# Replacements in a nanobody against the endonuclease VapC

The starting design was a 117-residue nanobody that sat on a mostly helical surface of the tRNA(fMet)-specific endonuclease VapC from Lentisphaerota. All structures and binding outcomes here were computed, and none was measured in an experiment.

Target sequence: MKKIFIDTNILLDVLLKRPEFHQAAAHIWADCESGKAEGCISAISLNNLHFIMARKAGKNHAIESVRIVLNIFEVIPLDDKILRLAAELPHKDFEDAIQLFSAVQSKADCIITRDTSHFPKEYLPVISPTDYLQAL

Starting design: EVQLVESGGGLVQTGGSLRLSCTASGSISSFFSMGWYRQVPGTQYELVAGILGQIVIRYEDSVKGRFTISRDNAKNTLYLQMNSLKPEDTGMYYCAGRLFITGLKSWGQGTQVTVSS

Co-folded model of the target and the binder:
Amino acid sequence: MKKIFIDTNILLDVLLKRPEFHQAAAHIWADCESGKAEGCISAISLNNLHFIMARKAGKNHAIESVRIVLNIFEVIPLDDKILRLAAELPHKDFEDAIQLFSAVQSKADCIITRDTSHFPKEYLPVISPTDYLQAL
Amino acid sequence: EVQLVESGGGLVQTGGSLRLSCTASGSISSFFSMGWYRQVPGTQYELVAGILGQIVIRYEDSVKGRFTISRDNAKNTLYLQMNSLKPEDTGMYYCAGRLFITGLKSWGQGTQVTVSS
């Protein structure tokens, strides 16, 4: 079974019904919910997701979204090893660096993200949602 | 609490068809996602078909092209149209949905499907 690390934006693409991106993201969510893929996320993703959902859809929808994510995806614990590695990565968004090293520590087979250029490729494969769906 | 009740199971010959229905006691829009699962006794549940909203549909590989899942919010009903049935499709079929409010699955009691050769 393939273990896939899910970028926060893939979660938001479904929850916010983002035009153009919602369909591919929903397919990835469905694979994780059905057990066809083992989906995992960084613990920081839930905090950021709650913040964004609270501002865009209200606090009730934000906590409901967190509950759905917790029941579909494995949450990778955030420890000081991940944080130290992320803090040393130059020129990167700190959240993206945390996601990268969370994926590495969990031994994910790949990272699924729309922003493939935001992740260095020397650690593990970085795959767009479209490429993930075509490789099925 | 939203309850799910399955119907439409029964005995059918190989090559036959059945239509399963799953009716919700409350609003079916309470579910983020819904699906049909099946189990042979003593085994784990296997997803047969799933739907997220009304957009994304997933099928177990052995039923692709033969089964169709659909969701009718106006009737509070999830359907599974089962065509070209095979003996290996025999099992207890359960409707389940992931509640938006809790993030947890709600399960029906099941309906038996038996495909005779």
């Amino acid at each position: 079974m393939k273990k896939i690390f899910i970028d926060t934006n893939i979660l938001l693409d479904v929850l916010l019904k983002r035009p153009e991106f919602h369909q591919a993201a929903a397919h990835i969510w469905a694979d994780c919910e059905s057990g066809k893929a083992e989906g995992c996320i960084s613990a920081i993703s839930l905090n950021n997701l709650h913040f964004i959902m609270a501002r865009k859809a209200g606090k009730n929808h934000a906590i409901e979204s967190v509950r759905i994510v917790l029941n579909i995806f494995e949450v990778i614990p955030l420890d000081d090893k991940i944080l130290r590695l992320a803090a040393e990565l130059p020129h990167k968004d700190f959240e993206d660096a945390i996601q990268l090293f969370s994926a590495v520590q969990s031994k994910a087979d790949c990272i699924i993200t729309r922003d493939t250029s935001h992740f260095p490729k020397e650690y593990l494969p970085v795959i767009s949602p479209t490429d993930y769906l075509q490789a099925l | 609490e939203v309850q799910l009740v399955e119907s439409g199971g029964g005995l059918v010959q190989t090559g036959g068809s059945l239509r399963l229905s799953c009716t919700a006691s409350g609003s079916i829009s309470s579910f983020f996602s819904m699906g049909w699962y099946r189990q042979v006794p003593g085994t784990q549940y296997e997803l047969v078909a799933g739907i997220l909203g009304q957009i994304v549909i997933r099928y177990e590989d052995s039923v692709k092209g033969r089964f169709t899942i659909s969701r009718d919010n106006a009737k509070n009903t999830l359907y599974l149209q089962m065509n070209s049935l095979k003996p290996e499709d025999t099992g207890m079929y359960y409707c389940a949905g992931r509640l938006f409010i809790t993030g947890l699955k709600s399960w029906g009691q099941g309906t038996q499907v038996t495909v005779s050769s």

Numbering runs sequentially along each chain, without an antibody scheme. In CDR1, Phe32 lay against the target's Val14, Trp29 and Ile68, and Ser33 hydrogen-bonded to its Glu33. CDR2 reached the target's His22 and Lys36, while framework Leu47 rested on its Ser34. CDR3 met the target's Glu33 and ran along the helix bearing Arg67 and Asn71. Each trial altered the parent sequence, meaning the best binder up to that point.

1. Changing serine 33 to tyrosine and arginine 98 to histidine was predicted to be very harmful. Both original residues had held the target's Glu33, Ser33 by a hydrogen bond and Arg98 by a salt bridge. The variant could not be placed reliably, perhaps because that carboxylate lost its partners, though neither replacement could be blamed separately.

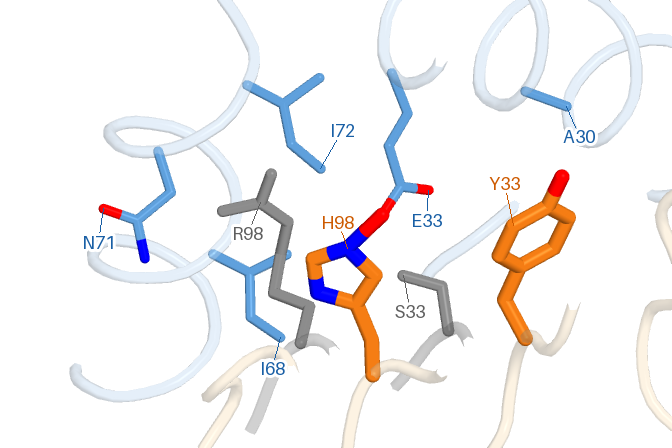
Serine 33 to tyrosine and arginine 98 to histidine, with old side chains gray, new ones orange, and target residues including Glu33 and Ile72 blue. These views use one predicted model apiece and draw its polar contacts as dashes; the text counts only contacts that most of the models share.

2. Arginine 58 to tryptophan greatly reduced predicted binding. This CDR2 arginine had lain against the target's Lys36, so removing its charge might have eased a repulsion. Instead the model found no dependable arrangement, which the old contacts did not explain.

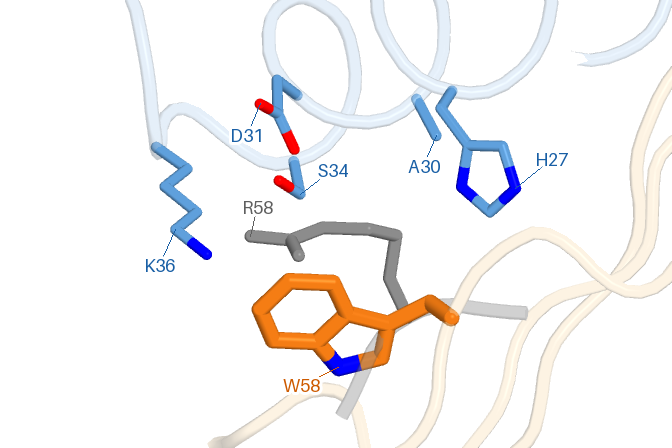
Arginine 58 to tryptophan, near the target's His27, Asp31 and Lys36.

3. Glycine 103 to aspartate was computed to be strongly unfavorable. The glycine's backbone had hydrogen-bonded to the target's Asn71, and the variant's position was uncertain. This part of CDR3 may have needed glycine's small size or backbone freedom.

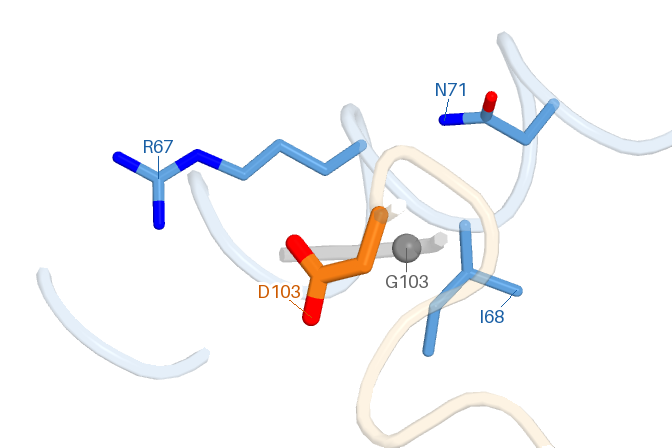
Glycine 103 to aspartate, overlaid on the parent's pose beside the target's Arg67, Ile68 and Asn71.

4. With leucine 52 to phenylalanine and glutamine 54 to asparagine, the modelled interaction got much stronger. Leu52 had only grazed the target, whereas Phe52 lay against its Ala30, Glu33 and Ser34. Position 54 made no lasting contact before or after. Elsewhere in CDR2, Val56 settled on the target's Ala30 and Arg58 gained hydrogen bonds to its His27, although the binder's Phe32 left target Val14. The broad ring plausibly seated the loop better, but the replacements were not tested apart. Both were carried forward.

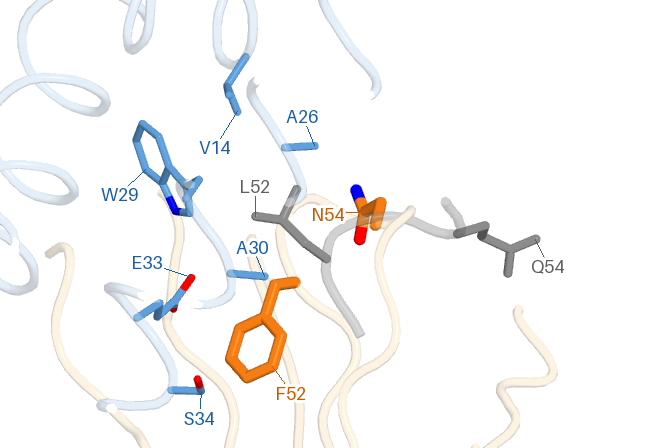
Leucine 52 to phenylalanine and glutamine 54 to asparagine, with the target's Trp29, Ala30, Glu33 and Ser34.

5. Arginine 58 to tyrosine left predicted affinity far lower. In the new parent sequence, Arg58 hydrogen-bonded to the side chain and backbone of the target's His27 and formed a salt bridge with its Asp31. Tyrosine merely leaned on the target's Lys36, and the binder's Val56 lost contacts too. A neutral ring apparently could not sustain that polar network.

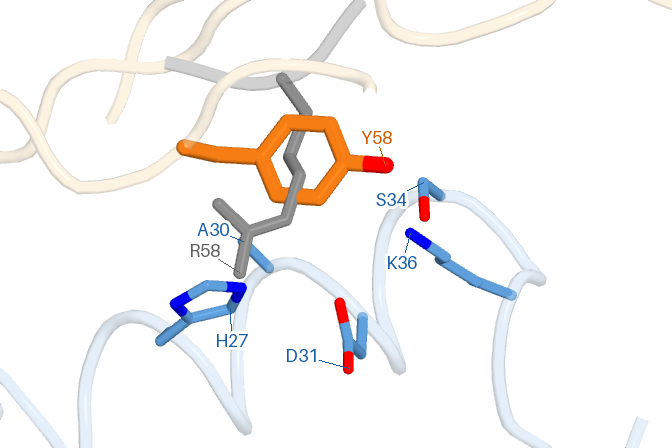
Arginine 58 to tyrosine, among the target's His27, Asp31 and Lys36.

6. Phenylalanine 100 to arginine improved predicted binding. The CDR3 ring had rested on the target's Ile68, while the arginine only brushed that residue and Glu64. A positive charge near the glutamate may have helped, but no salt bridge appeared. Arg100 entered the parent sequence.

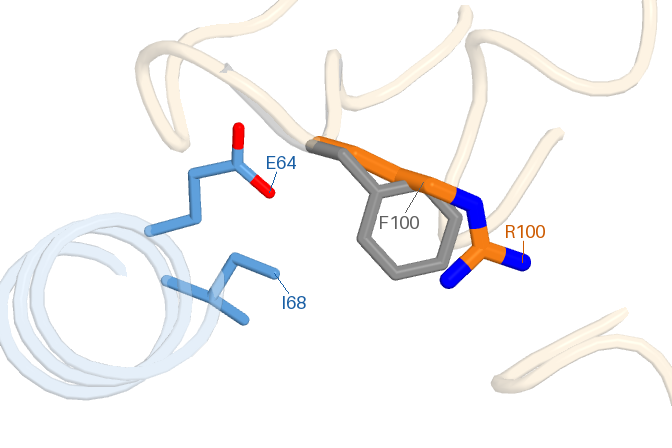
Phenylalanine 100 to arginine, beside the target's Glu64 and Ile68.

7. Serine 33 to lysine, together with valine 56 to tyrosine, was computed to be highly unfavorable. Ser33 had bonded to the target's Glu33, and Val56 had fitted against its Ala26, His27 and Ala30. No trustworthy complex emerged. Either larger side chain could have crowded the interface, even though lysine's charge complements glutamate.

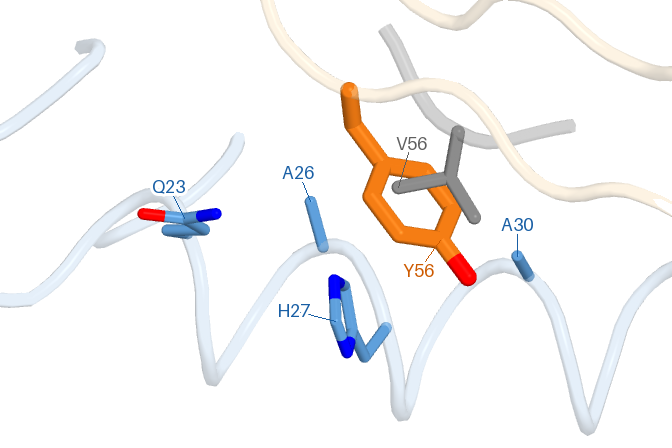
Valine 56 to tyrosine, with the target's Ala26, His27 and Ala30.

8. After leucine 99 to tyrosine and glycine 103 to tyrosine, the modelled interaction got much weaker. Leu99 had skimmed the target's Ile68, and Gly103 had bonded to its Asn71. With these bulky rings in CDR3, the binder had no clear placement.

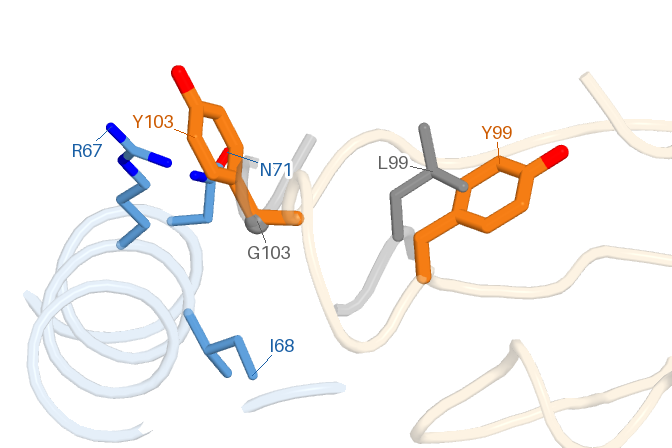
Leucine 99 to tyrosine and glycine 103 to tyrosine, near the target's Ile68 and Asn71.

9. Serine 33 to phenylalanine sharply lowered predicted affinity. The ring had no hydroxyl to offer the target's Glu33 and probably needed too much room. Its own contacts could not be established.

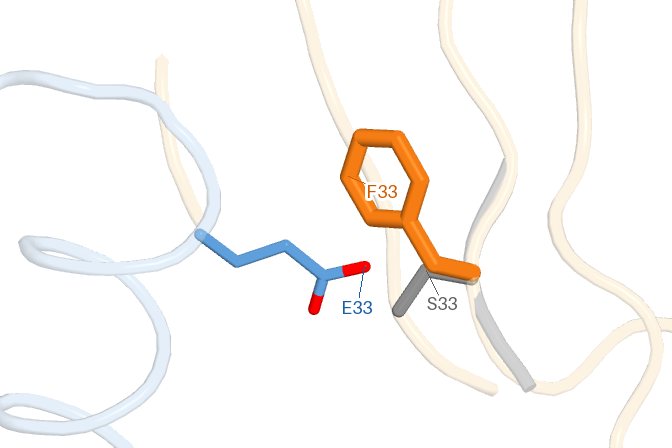
Serine 33 to phenylalanine, overlaid on the parent's pose at the target's Glu33.

10. Serine 33 to proline was also predicted to be very harmful, leaving the complex ill defined. Proline is compact but cannot donate a hydrogen bond to the target's Glu33, and it restricts the backbone. Bulk alone therefore seemed unlikely to explain this position's sensitivity.

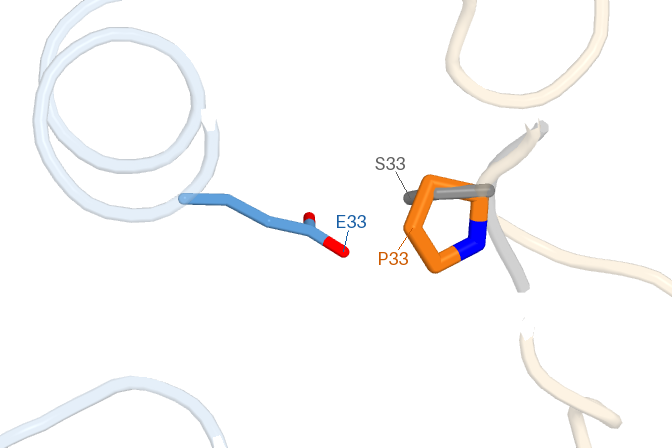
Serine 33 to proline, superimposed on the parent's pose by the target's Glu33.

11. With glycine 103 to tyrosine alone, predicted binding was greatly reduced. The parent's backbone bond to the target's Asn71 gave way to an unreliable model. This replacement was thus enough to produce a loss like that in trial 8.

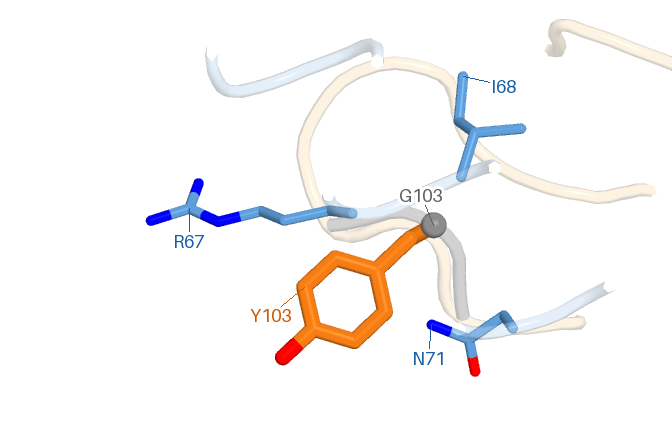
Glycine 103 to tyrosine, with the target's Arg67, Ile68 and Asn71.

12. Valine 56 to serine plus glycine 103 to threonine made the modelled interaction far weaker, with no settled orientation. Serine offered less nonpolar surface to the target's Ala26, His27 and Ala30, while threonine added a branched side chain near its Asn71. Given the earlier losses at binder position 103, the serine's share was unclear.

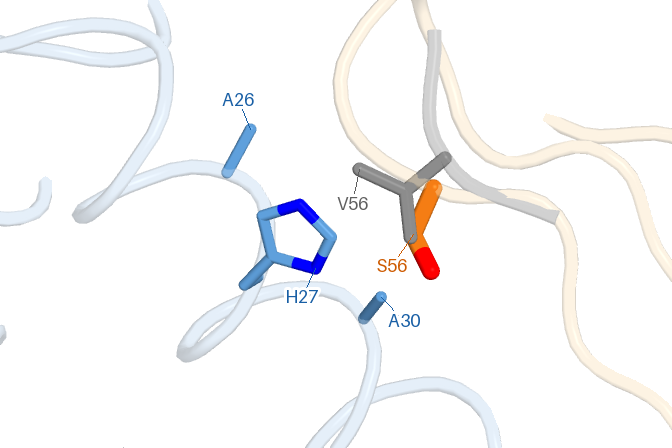
Valine 56 to serine, overlaid on the parent's pose against the target's Ala26, His27 and Ala30.

13. Arginine 58 to glycine and leucine 99 to phenylalanine were together computed to be very unfavorable. Glycine gave up the bonds to the target's His27 and Asp31, whereas Phe99, like leucine, hardly reached its Ile68. The binder shifted, and its Phe52 and Val56 lost contacts. Removing arginine seemed the likelier cause, in keeping with trial 5.

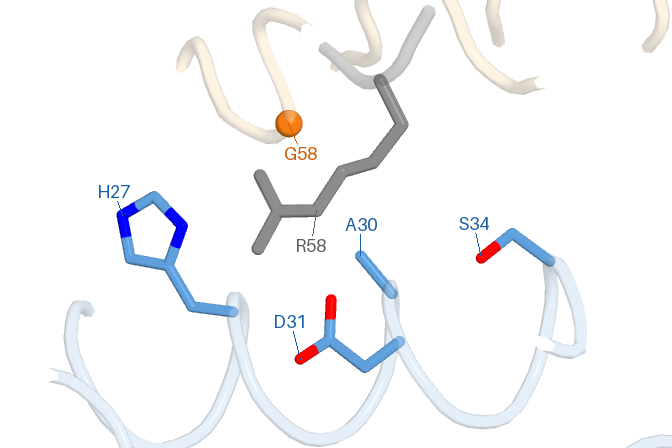
Arginine 58 to glycine, near the target's His27, Ala30 and Asp31.

14. Isoleucine 55 to valine left predicted binding essentially unchanged. Both branched side chains rested on the target's His22, suggesting that the extra carbon mattered little here. The parent sequence kept isoleucine.

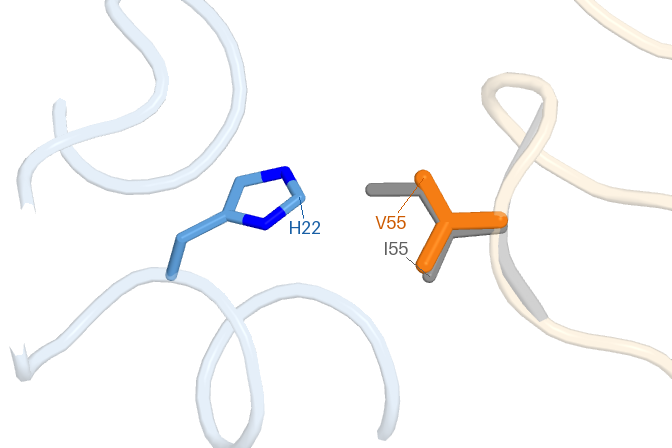
Isoleucine 55 to valine, beside the target's His22.

15. Phenylalanine 52 to isoleucine gave much lower predicted affinity. Isoleucine met the target's Trp29 instead of Ala30, Glu33 and Ser34, and the binder's Val56 came off the helix. New contacts from its Phe32, Tyr37 and Ile57 evidently did not compensate, supporting a role for the ring in seating CDR2.

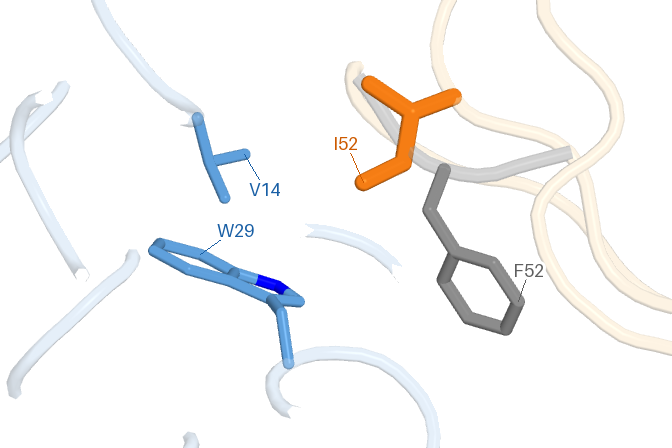
Phenylalanine 52 to isoleucine, with the parent overlaid on the new pose near the target's Val14 and Trp29.

16. Phenylalanine 52 to asparagine was predicted to be severely harmful. The variant could not be positioned with any certainty. A small polar amide presumably could not cover the target's Ala30, Glu33 and Ser34 as the ring had.

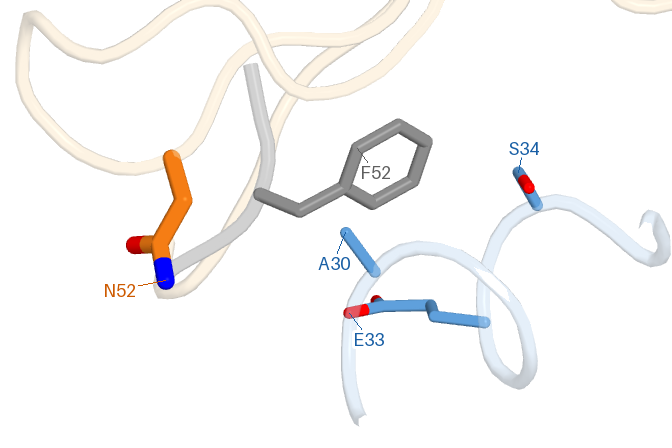
Phenylalanine 52 to asparagine, superimposed on the parent's pose by the target's Ala30, Glu33 and Ser34.

17. Isoleucine 101 to serine was predicted to be helpful. The backbone hydrogen bond to the target's Arg67 persisted, so local contacts did not explain the gain. Farther away, the binder's Phe32 reached target Leu15, and its Ile55 reached target Val14 and Lys17. Its Val56 left target Ala30, and its Arg58 lost the bond to the target's His27 side chain. Ser101 was kept.

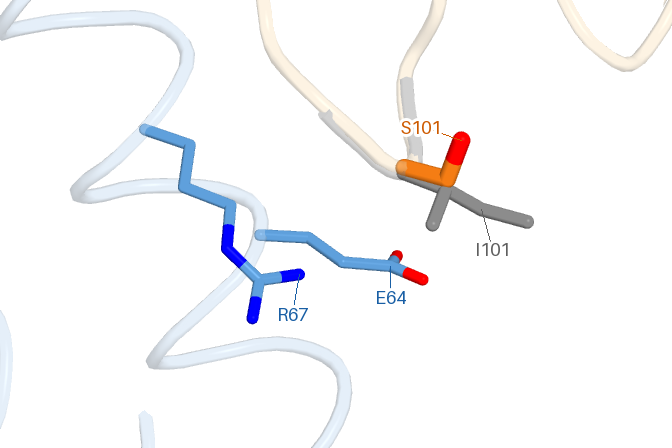
Isoleucine 101 to serine, next to the target's Glu64 and Arg67.

The best design combined Phe52, Asn54, Arg100 and Ser101. Its predicted binding was much improved over the start, and its interface was modelled with confidence.

Final design: EVQLVESGGGLVQTGGSLRLSCTASGSISSFFSMGWYRQVPGTQYELVAGIFGNIVIRYEDSVKGRFTISRDNAKNTLYLQMNSLKPEDTGMYYCAGRLRSTGLKSWGQGTQVTVSS

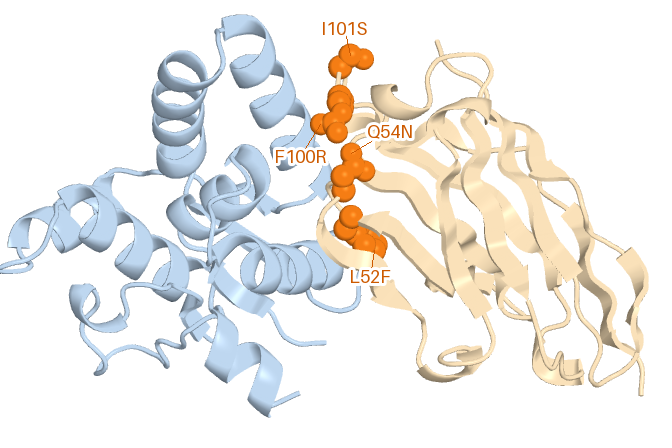
The final complex, with the target pale blue, the binder pale orange and side chains that differ from the start as orange spheres.

The predictions favored a binder that gripped the target's helix from His22 to Ser34 with both polar and nonpolar groups. The small hydroxyl side chain of Ser33 and the positive Arg98 engaged the target's Glu33, while Arg58 paired with its Asp31 and His27 backbone. Around these, the preferred binder had an aromatic ring at 52, isoleucine or valine at 55, and compact Val56, though that valine was never varied alone. Phe32 and Leu47 added nonpolar contacts but went untested.

Along the target's helix from Glu64 to Ile72, the predictions favored backbone hydrogen bonds from CDR3, with glycine at 103, and arginine at 100 and serine at 101 over the original hydrophobic residues. They argued against adding a side chain at 103, putting bulk or proline at 33, removing the ring at 52, or giving up arginine at 58.